Interviewer: A tyrosine lies beside a leucine and a phenylalanine, forming an oily patch on our target, a bacterial PIN domain-containing protein. The binder is a nanobody, numbered sequentially along its chain.

The target sequence is: MEFLVDSSVWVALFLDFDTQHEKAARAISHINGPIFTPYCVIVEVATVLAYKHSKAQADAFLGYLSENRDIALIENVIEEEIMFYRSITKNVSFTDSSLIFLAKKLDARLITFDLELARIAKSM

The starting nanobody is: EVQLVESGGGQVETGGSLRLSCQASGSVTRFYNSAWFRQRPGKEREFVATILGGGGFTTYGSSVKGRFTISRDNAKSTVYLQMNSLKPEDTAVYYCYANIDGSQSWGQGTQVTVSS

This is the structural model for those sequences.
Amino acid sequence: MEFLVDSSVWVALFLDFDTQHEKAARAISHINGPIFTPYCVIVEVATVLAYKHSKAQADAFLGYLSENRDIALIENVIEEEIMFYRSITKNVSFTDSSLIFLAKKLDARLITFDLELARIAKSM
Amino acid sequence: EVQLVESGGGQVETGGSLRLSCQASGSVTRFYNSAWFRQRPGKEREFVATILGGGGFTTYGSSVKGRFTISRDNAKSTVYLQMNSLKPEDTAVYYCYANIDGSQSWGQGTQVTVSS
Repeated sequence: MEFLVDSSVWVALFLDFDTQHEKAARAISHINGPIFTPYCVIVEVATVLAYKHSKAQADAFLGYLSENRDIALIENVIEEEIMFYRSITKNVSFTDSSLIFLAKKLDARLITFDLELARIAKSM
Repeated sequence: EVQLVESGGGQVETGGSLRLSCQASGSVTRFYNSAWFRQRPGKEREFVATILGGGGFTTYGSSVKGRFTISRDNAKSTVYLQMNSLKPEDTAVYYCYANIDGSQSWGQGTQVTVSS
């Protein structure tokens, strides 16, 4: 089973004062396969950690990704992601739309705190 | 088949220390994530600590941060929980959890009792 983890889950995991921290730690600890991590997630998480905490915490996240053999760093497929976003009528962010698309394309389980996003990713 | 066996539980006074061990039996090719959970009397099972991937990232529940340390020895297929400055509120059954060779495994639990 392959997985794709939403940016908000990564952020909560790397911010131990976040109200969702323990929920994120539990969710991530139960992952039992490779985690696909697209560039859009990397950008969002590293940027948020730098603003909400410090550059050092963003460095810790990036180091974890580059050093962990369970992480599969992947490229976004920009043209396909644009076409997918334009094809849906739901009011979602481009990043959320890209995650839904990639989860389906890669046959990966999307890990997110957003129940609606998770439901959409399963049902497509 | 991989089994997880916890050890190191027992009785200890407030302020004391214990080290829990969780050893995987059988042929183990790869750990992904390992964690400790606990179930306090009358409570749901709760997160204590996790060590992710090959051991590059650790994090803790807020109630144990600064007192507990998770570690792993991959050569021995063993996960540890060092528990310092123990409090009566830490009294619980402690469960080891690990993702081993793509499967989720739980130990049977070990009792920790912290007396006043």

Designer: That is target Tyr64, with Leu13 and Phe14. The site continues along a helix from His21 to His30 and into loops carrying Asn32 and Asp70. Every structure and binding effect we discuss is computed rather than measured. Each mutant is compared with the baseline, the best design so far.

Interviewer: In the binder's CDR3, Tyr97 rests against target Ser29 and His30. What happens to binding with Tyr97His?

Designer: It is predicted to be roughly unchanged, so the baseline stays. Histidine touches the same residues, suggesting that a smaller ring can do this job.

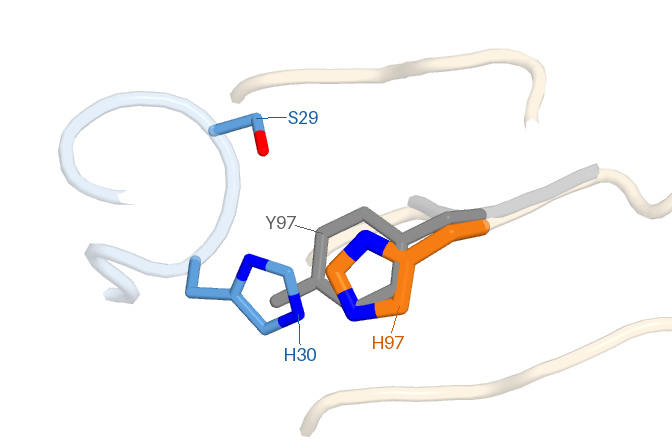
Tyr97His beside target Ser29 and His30, with the old side chain gray, the new one orange and target residues blue. The close-ups each come from a single predicted structure, whose polar contacts are dashed; the description keeps to bonds found in a majority of the models.

Interviewer: Thr59, in CDR2, lies against target His21 and hydrogen bonds to it. How does Thr59Lys stack up against the baseline?

Designer: Far behind in predicted binding, with no reliable docking. A long, charged lysine probably cannot reproduce threonine's close fit.

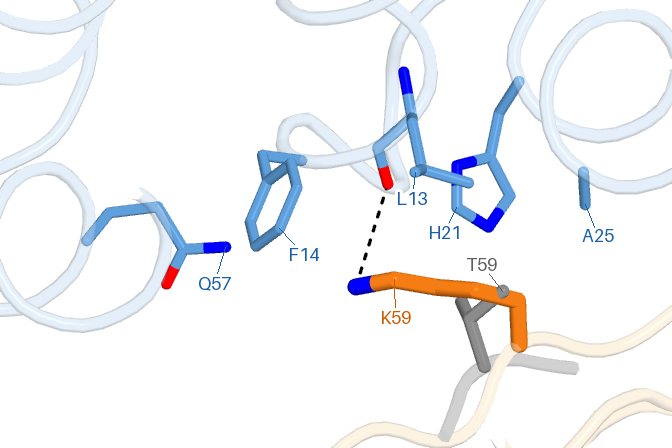
Thr59Lys with target Leu13, Phe14, His21 and Ala25.

Interviewer: Gly53, also in CDR2, grazes target Tyr64, Asn68 and Asp70. Does Gly53Asn strengthen or weaken the complex?

Designer: Neither, in the prediction, so glycine stays. Asparagine gains a hydrogen bond to Asp70, but that may only repay the cost of shedding water.

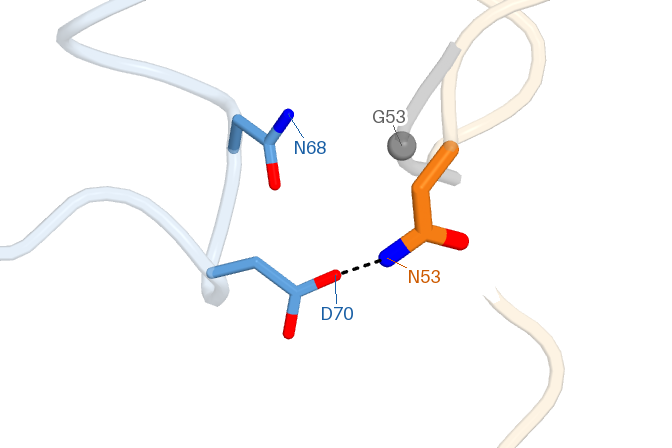
Gly53Asn near target Asn68 and Asp70.

Interviewer: CDR1's Arg30 forms a salt bridge with target Asp70. Does Arg30Tyr bring stronger binding?

Designer: Yes, stronger binding is predicted, and this becomes the baseline. The salt bridge goes, and tyrosine settles against target Arg69. A neutral ring plausibly suits that positive neighbour better than another arginine does.

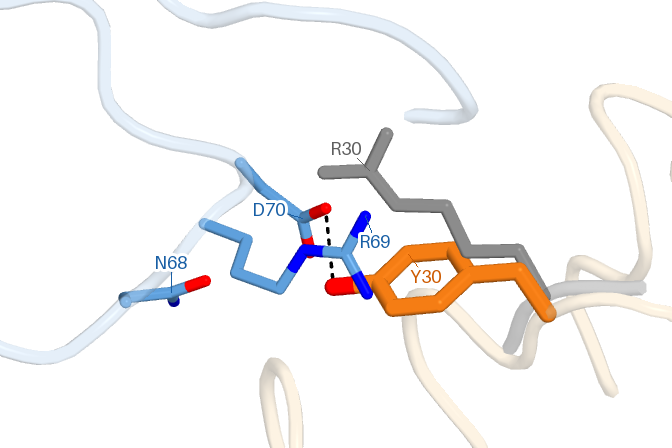
Arg30Tyr with target Asn68, Arg69 and Asp70.

Interviewer: The binder's Tyr32 touches target Asp70, Leu52 nestles among Leu13, Ile28, Ser29 and Tyr64, and Gly53 skims Asn68 and Asp70. Is Tyr32His/Leu52Phe/Gly53Pro better, worse or the same?

Designer: Much worse computationally, with no dependable placement on the target. Phenylalanine could crowd the oily patch and proline could distort CDR2, but their effects can't be separated from the histidine's.

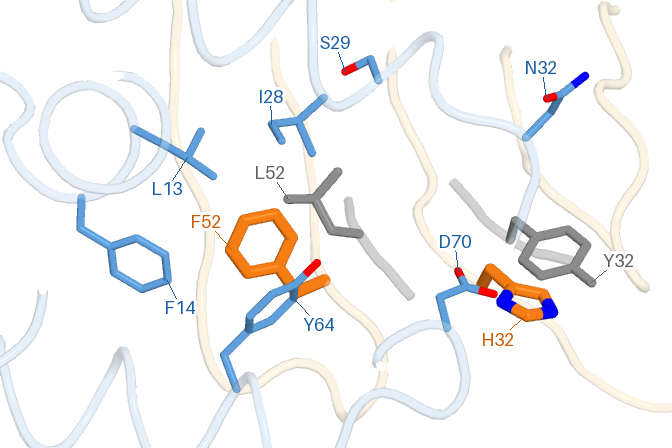
Leu52Phe and Tyr32His with target Leu13, Ile28, Tyr64 and Asp70.

Interviewer: Gln104, in CDR3, hydrogen bonds to the backbone of target His30 and leans on Asn32. Is binding preserved in Gln104Tyr?

Designer: No, it is predicted to fall sharply, and the binder's position becomes uncertain. A rigid ring may be too bulky where a slender side chain fits.

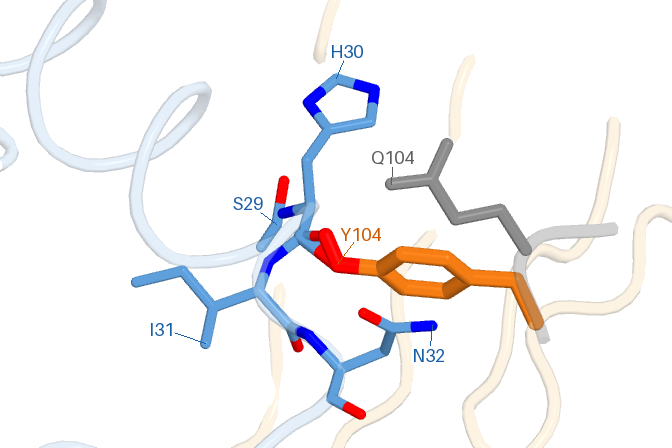
Gln104Tyr beside target His30, Ile31 and Asn32.

Interviewer: In this baseline, Tyr97 contacts target His30 and hydrogen bonds to its backbone. What happens with Tyr97Ser?

Designer: Modelled binding gets weaker. Serine makes no lasting contact. The binder's Tyr32 picks up target Asn32 and Gly33, while Gln104 gains a hydrogen bond to His30 but leaves Asn32. Since histidine is tolerated here, a ring's reach and surface seem to matter.

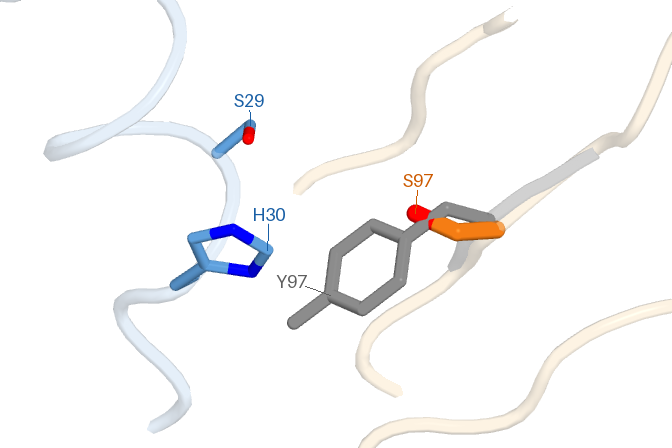
Tyr97Ser near target Ser29 and His30.

Interviewer: CDR1's Asn33 sits against target Ser29 and hydrogen bonds to the backbone of Ile28 and Ile31. How does Asn33Lys compare?

Designer: It falls far behind in the prediction, which yields no trustworthy complex. A short amide can both donate and accept hydrogen bonds at the helix end, whereas lysine only donates and probably overshoots.

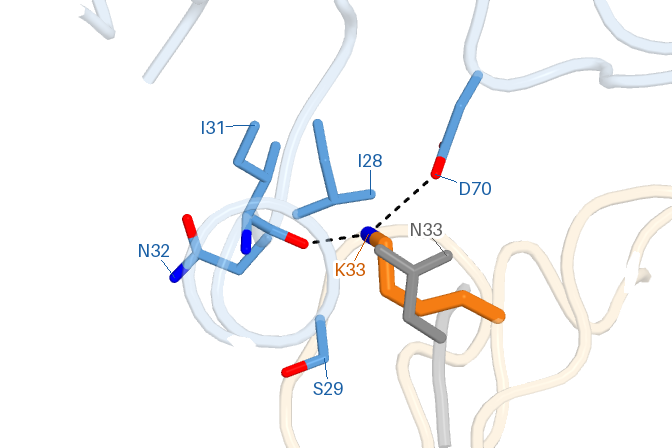
Asn33Lys with target Ile28, Ser29 and Ile31.

Interviewer: Leu52 touches target Leu13, Ile28, Ser29 and Tyr64, Phe57 covers Leu13, Phe14 and Tyr64, and Gly102's backbone hydrogen bonds to Asn32. Does Leu52Val/Phe57Tyr/Gly102Ser strengthen or weaken the complex?

Designer: It weakens the computed complex greatly. Valine loses Leu13 and Ser29, tyrosine keeps phenylalanine's partners, and serine loses the hydrogen bond. Target Asn32 also gains contact with the binder's Tyr32 and loses Gln104. Looser packing and the missing bond could both contribute.

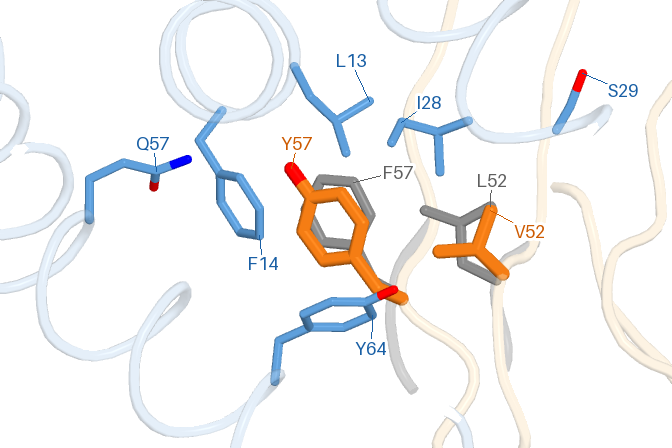
Leu52Val and Phe57Tyr with target Leu13, Phe14, Ile28 and Tyr64.

Interviewer: The binder's Tyr32 meets target Asp70, Asp101 has no consistent partner, and Gln104 holds the His30 backbone and touches Asn32. Does Tyr32Gln/Asp101Asn/Gln104Glu give stronger binding?

Designer: Yes, the prediction improves, and all three substitutions enter the baseline. Gln32 keeps Asp70, adds target Asn32 and hydrogen bonds to the Gly33 backbone. Asn101 remains unengaged, and Glu104 only brushes His30 and Asn32. The new bond is a plausible contributor, though no substitution can be credited alone.

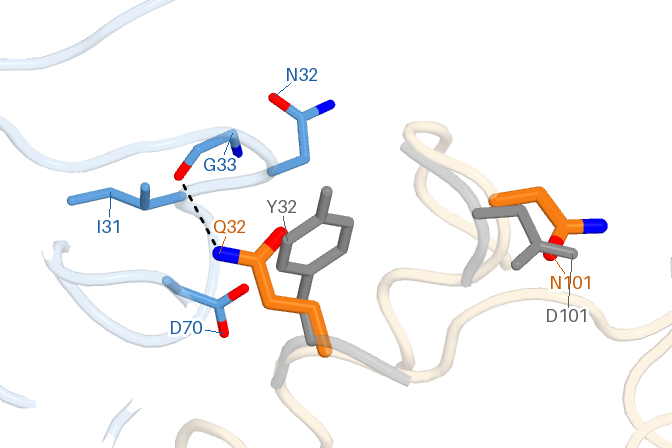
Tyr32Gln and Asp101Asn with target Asn32, Gly33 and Asp70.

Interviewer: The binder's Tyr30 now lies against target Arg69 and hydrogen bonds to Asp70. Is Tyr30His better, worse or the same?

Designer: About the same in predicted binding, so tyrosine stays. Histidine touches and hydrogen bonds to both residues, and Leu52 regains contact with target Leu13. Either polar ring seems to suit this charged loop.

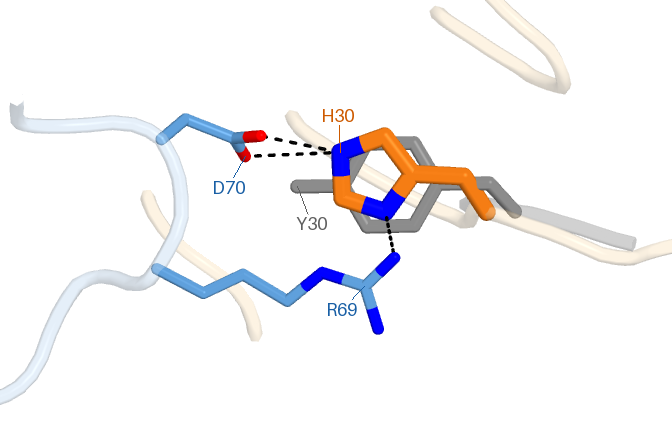
Tyr30His beside target Arg69 and Asp70.

Interviewer: Leu52 contacts target Ile28, Ser29 and Tyr64, Phe57 covers the oily patch, and Gly102 bonds to Asn32 through its backbone. Is binding preserved in Leu52Tyr/Phe57Leu/Gly102Glu?

Designer: No, expected binding drops steeply, with no convincing arrangement. Moving the ring from 57 to 52 may spoil the fit, or glutamate may disturb a turn that favors glycine.

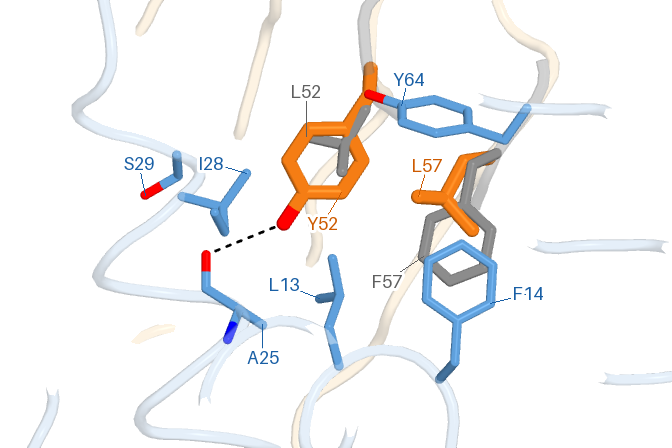
Leu52Tyr and Phe57Leu with target Leu13, Phe14, Ile28 and Tyr64.

Interviewer: Thr59 hydrogen bonds to target His21, Tyr97 rests on His30, and CDR3's Ser103 skims Asn32. What happens with Thr59Ser/Tyr97Lys/Ser103Asp?

Designer: Predicted binding gets much weaker, and the docking is unresolved. Serine keeps threonine's hydroxyl but lacks its methyl, lysine removes a ring, and aspartate adds charge. Any of these could be responsible.

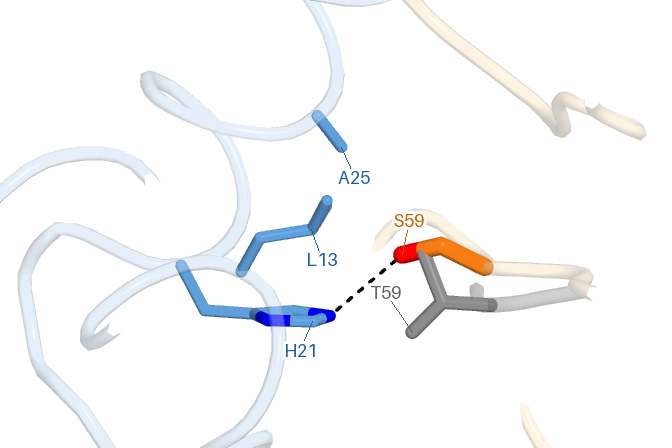
Thr59Ser with target Leu13, His21 and Ala25.

Interviewer: Gly54, in CDR2, makes only glancing contact with target Asn68. How does Gly54Gln stack up?

Designer: It comes out ahead in the prediction and becomes the baseline. Glutamine reaches target Arg69, and Leu52 touches Leu13 again. A long, neutral side chain probably adds useful surface without repelling the arginine.

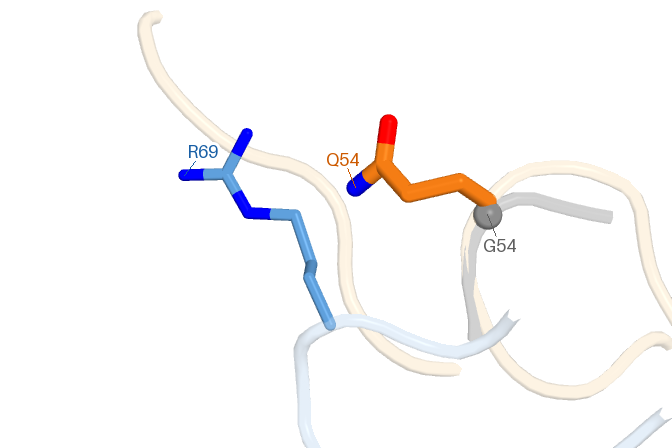
Gly54Gln beside target Arg69.

Interviewer: Gln32 contacts target Asn32 and Asp70 and bonds to the Gly33 backbone, CDR1's Ala35 grazes Ser29, and Thr59 holds His21. Does Gln32Glu/Ala35Thr/Thr59His strengthen or weaken the complex?

Designer: It weakens the modelled complex severely, leaving no credible orientation. Glutamate could repel Asp70, although the larger side chains at 35 and 59 are equally suspect.

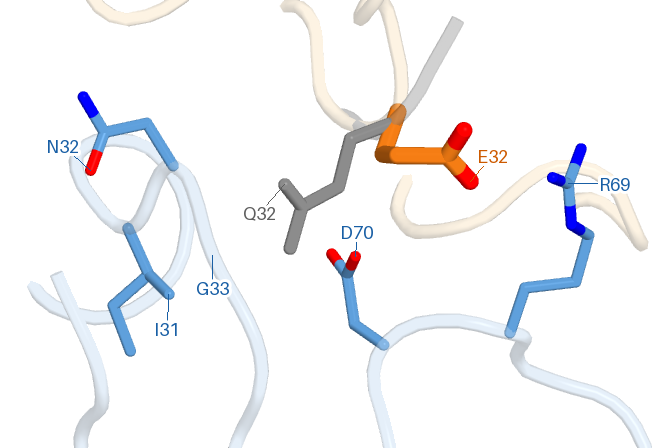
Gln32Glu with target Asn32, Gly33 and Asp70.

Interviewer: Asn99, in CDR3, sits against target Asn32. Does Asn99Lys bring stronger binding?

Designer: No, binding is predicted to weaken greatly, and the binder finds no clear position. That modest contact hardly explains such a loss, though lysine's length and charge may fit poorly here.

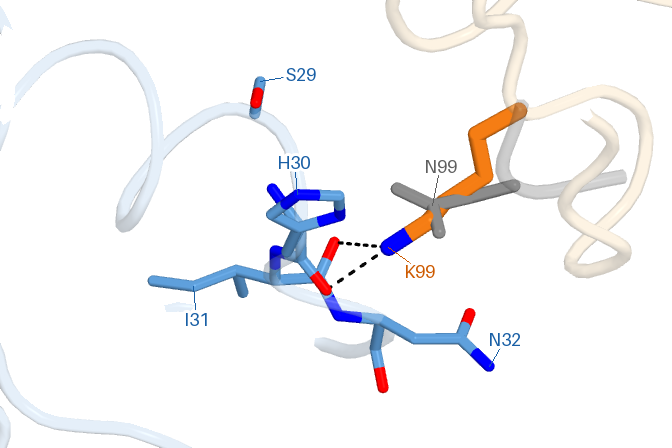
Asn99Lys with target Ser29, His30, Ile31 and Asn32.

Interviewer: Leu52 touches target Leu13, Ile28, Ser29 and Tyr64, Thr59 bonds to His21, and Ser103 brushes Asn32. Is Leu52Ile/Thr59Asp/Ser103Lys better, worse or the same?

Designer: Far worse in the prediction, with no well-defined complex. Isoleucine branches closer to the backbone than leucine, and two new charges arrive with it, so the cause remains open.

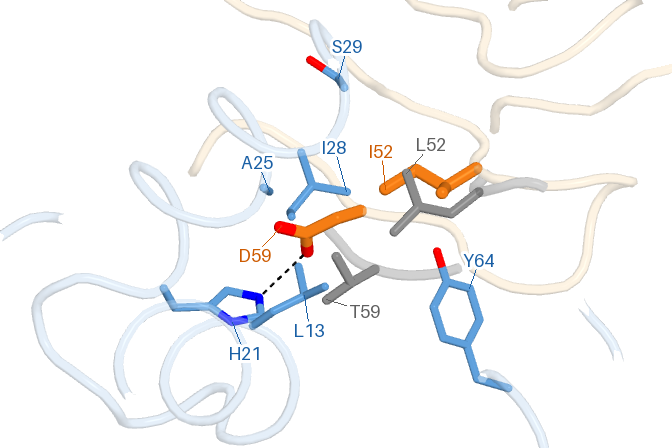
Leu52Ile and Thr59Asp with target Leu13, His21, Ile28 and Tyr64.

Interviewer: With Leu52 in those same surroundings, is binding preserved in Leu52Ser alone?

Designer: No, computed binding is greatly reduced, and no placement is reliable. A small polar serine probably leaves the hydrophobic surface of target Leu13, Ile28 and Tyr64 poorly covered.

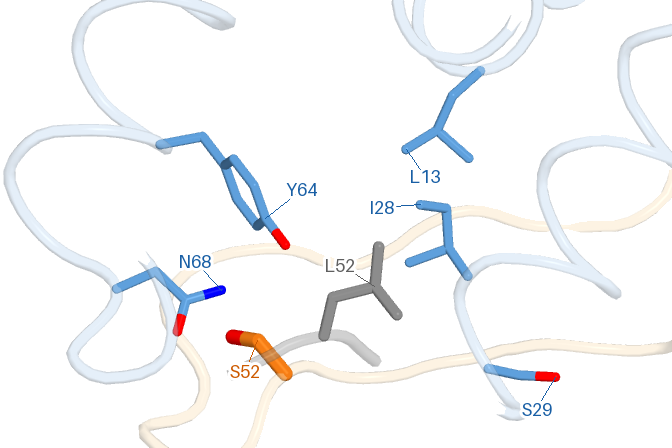
Leu52Ser with target Leu13, Ile28, Ser29 and Tyr64.

Interviewer: Asn33 bonds to the backbone of target Ile28, Ser29 and Ile31, Gly53 skims Asn68 and Asp70, and Tyr97 meets His30. What happens with Asn33Arg/Gly53Ile/Tyr97Phe?

Designer: Predicted binding gets far weaker, without a dependable bound arrangement. Arginine may disrupt the backbone bonding, as lysine seems to, but isoleucine's bulk or the lost tyrosine hydroxyl could also matter.

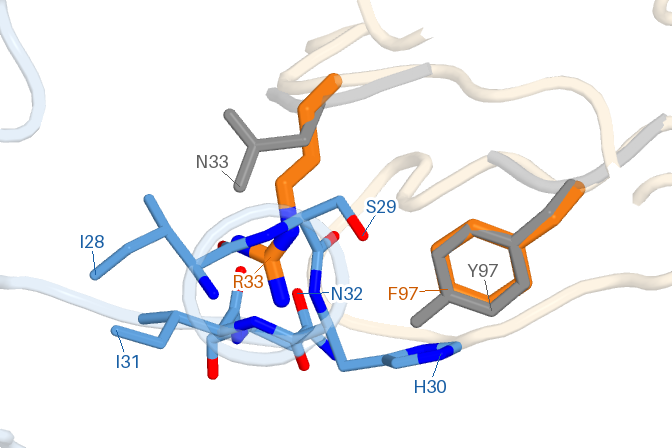
Asn33Arg and Tyr97Phe, laid onto the baseline's pose, with target Ile28, Ser29, His30 and Ile31.

Interviewer: Which design is best overall?

Designer: The one carrying Arg30Tyr/Tyr32Gln/Gly54Gln/Asp101Asn/Gln104Glu. It is predicted to bind far better than the starting nanobody, with a confidently modelled interface.

Its sequence is: EVQLVESGGGQVETGGSLRLSCQASGSVTYFQNSAWFRQRPGKEREFVATILGQGGFTTYGSSVKGRFTISRDNAKSTVYLQMNSLKPEDTAVYYCYANINGSESWGQGTQVTVSS

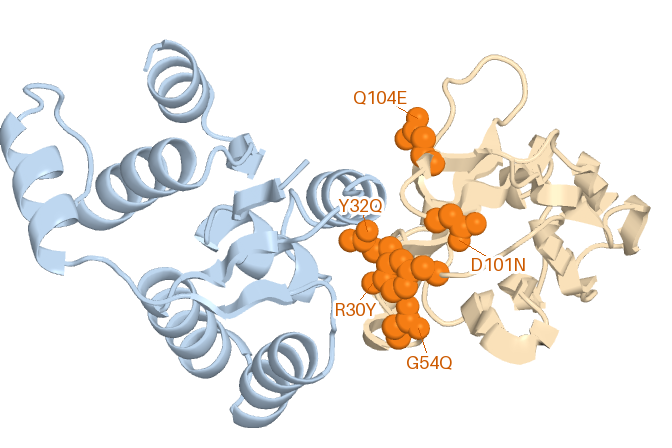
The whole final complex, with the target pale blue, the binder pale orange and side chains that differ from the start as orange spheres.

Interviewer: What does this target want from a binder?

Designer: The predictions favor hydrophobic cover for the patch around target Tyr64, supplied by Leu52 and Phe57, although 57 is never varied alone. Beside it they favor compact polar residues: Thr59 at target His21, Asn33 at the backbone of the helix end, and Asn99 and Gly102 at target Asn32. Position 97 suits a tyrosine or histidine ring against target His30.

The framework contributes too, though it goes untested. Phe37 and Phe47 lie along the target helix, Tyr60 and Ser62 hydrogen bond to His21 and Glu22 respectively, and Lys65 pairs with Asp16.

The predicted gains come mainly around the target's loops. A polar ring at binder position 30 and glutamine at 54 suit Arg69, and Gln32, as part of a combination, reaches the Gly33 backbone. The predictions argue against lysine at 33, 59 or 99, serine at 52 or 97, and tyrosine at 104. They also caution against trusting an added hydrogen bond by itself, since Gly53Asn makes one and only matches the baseline.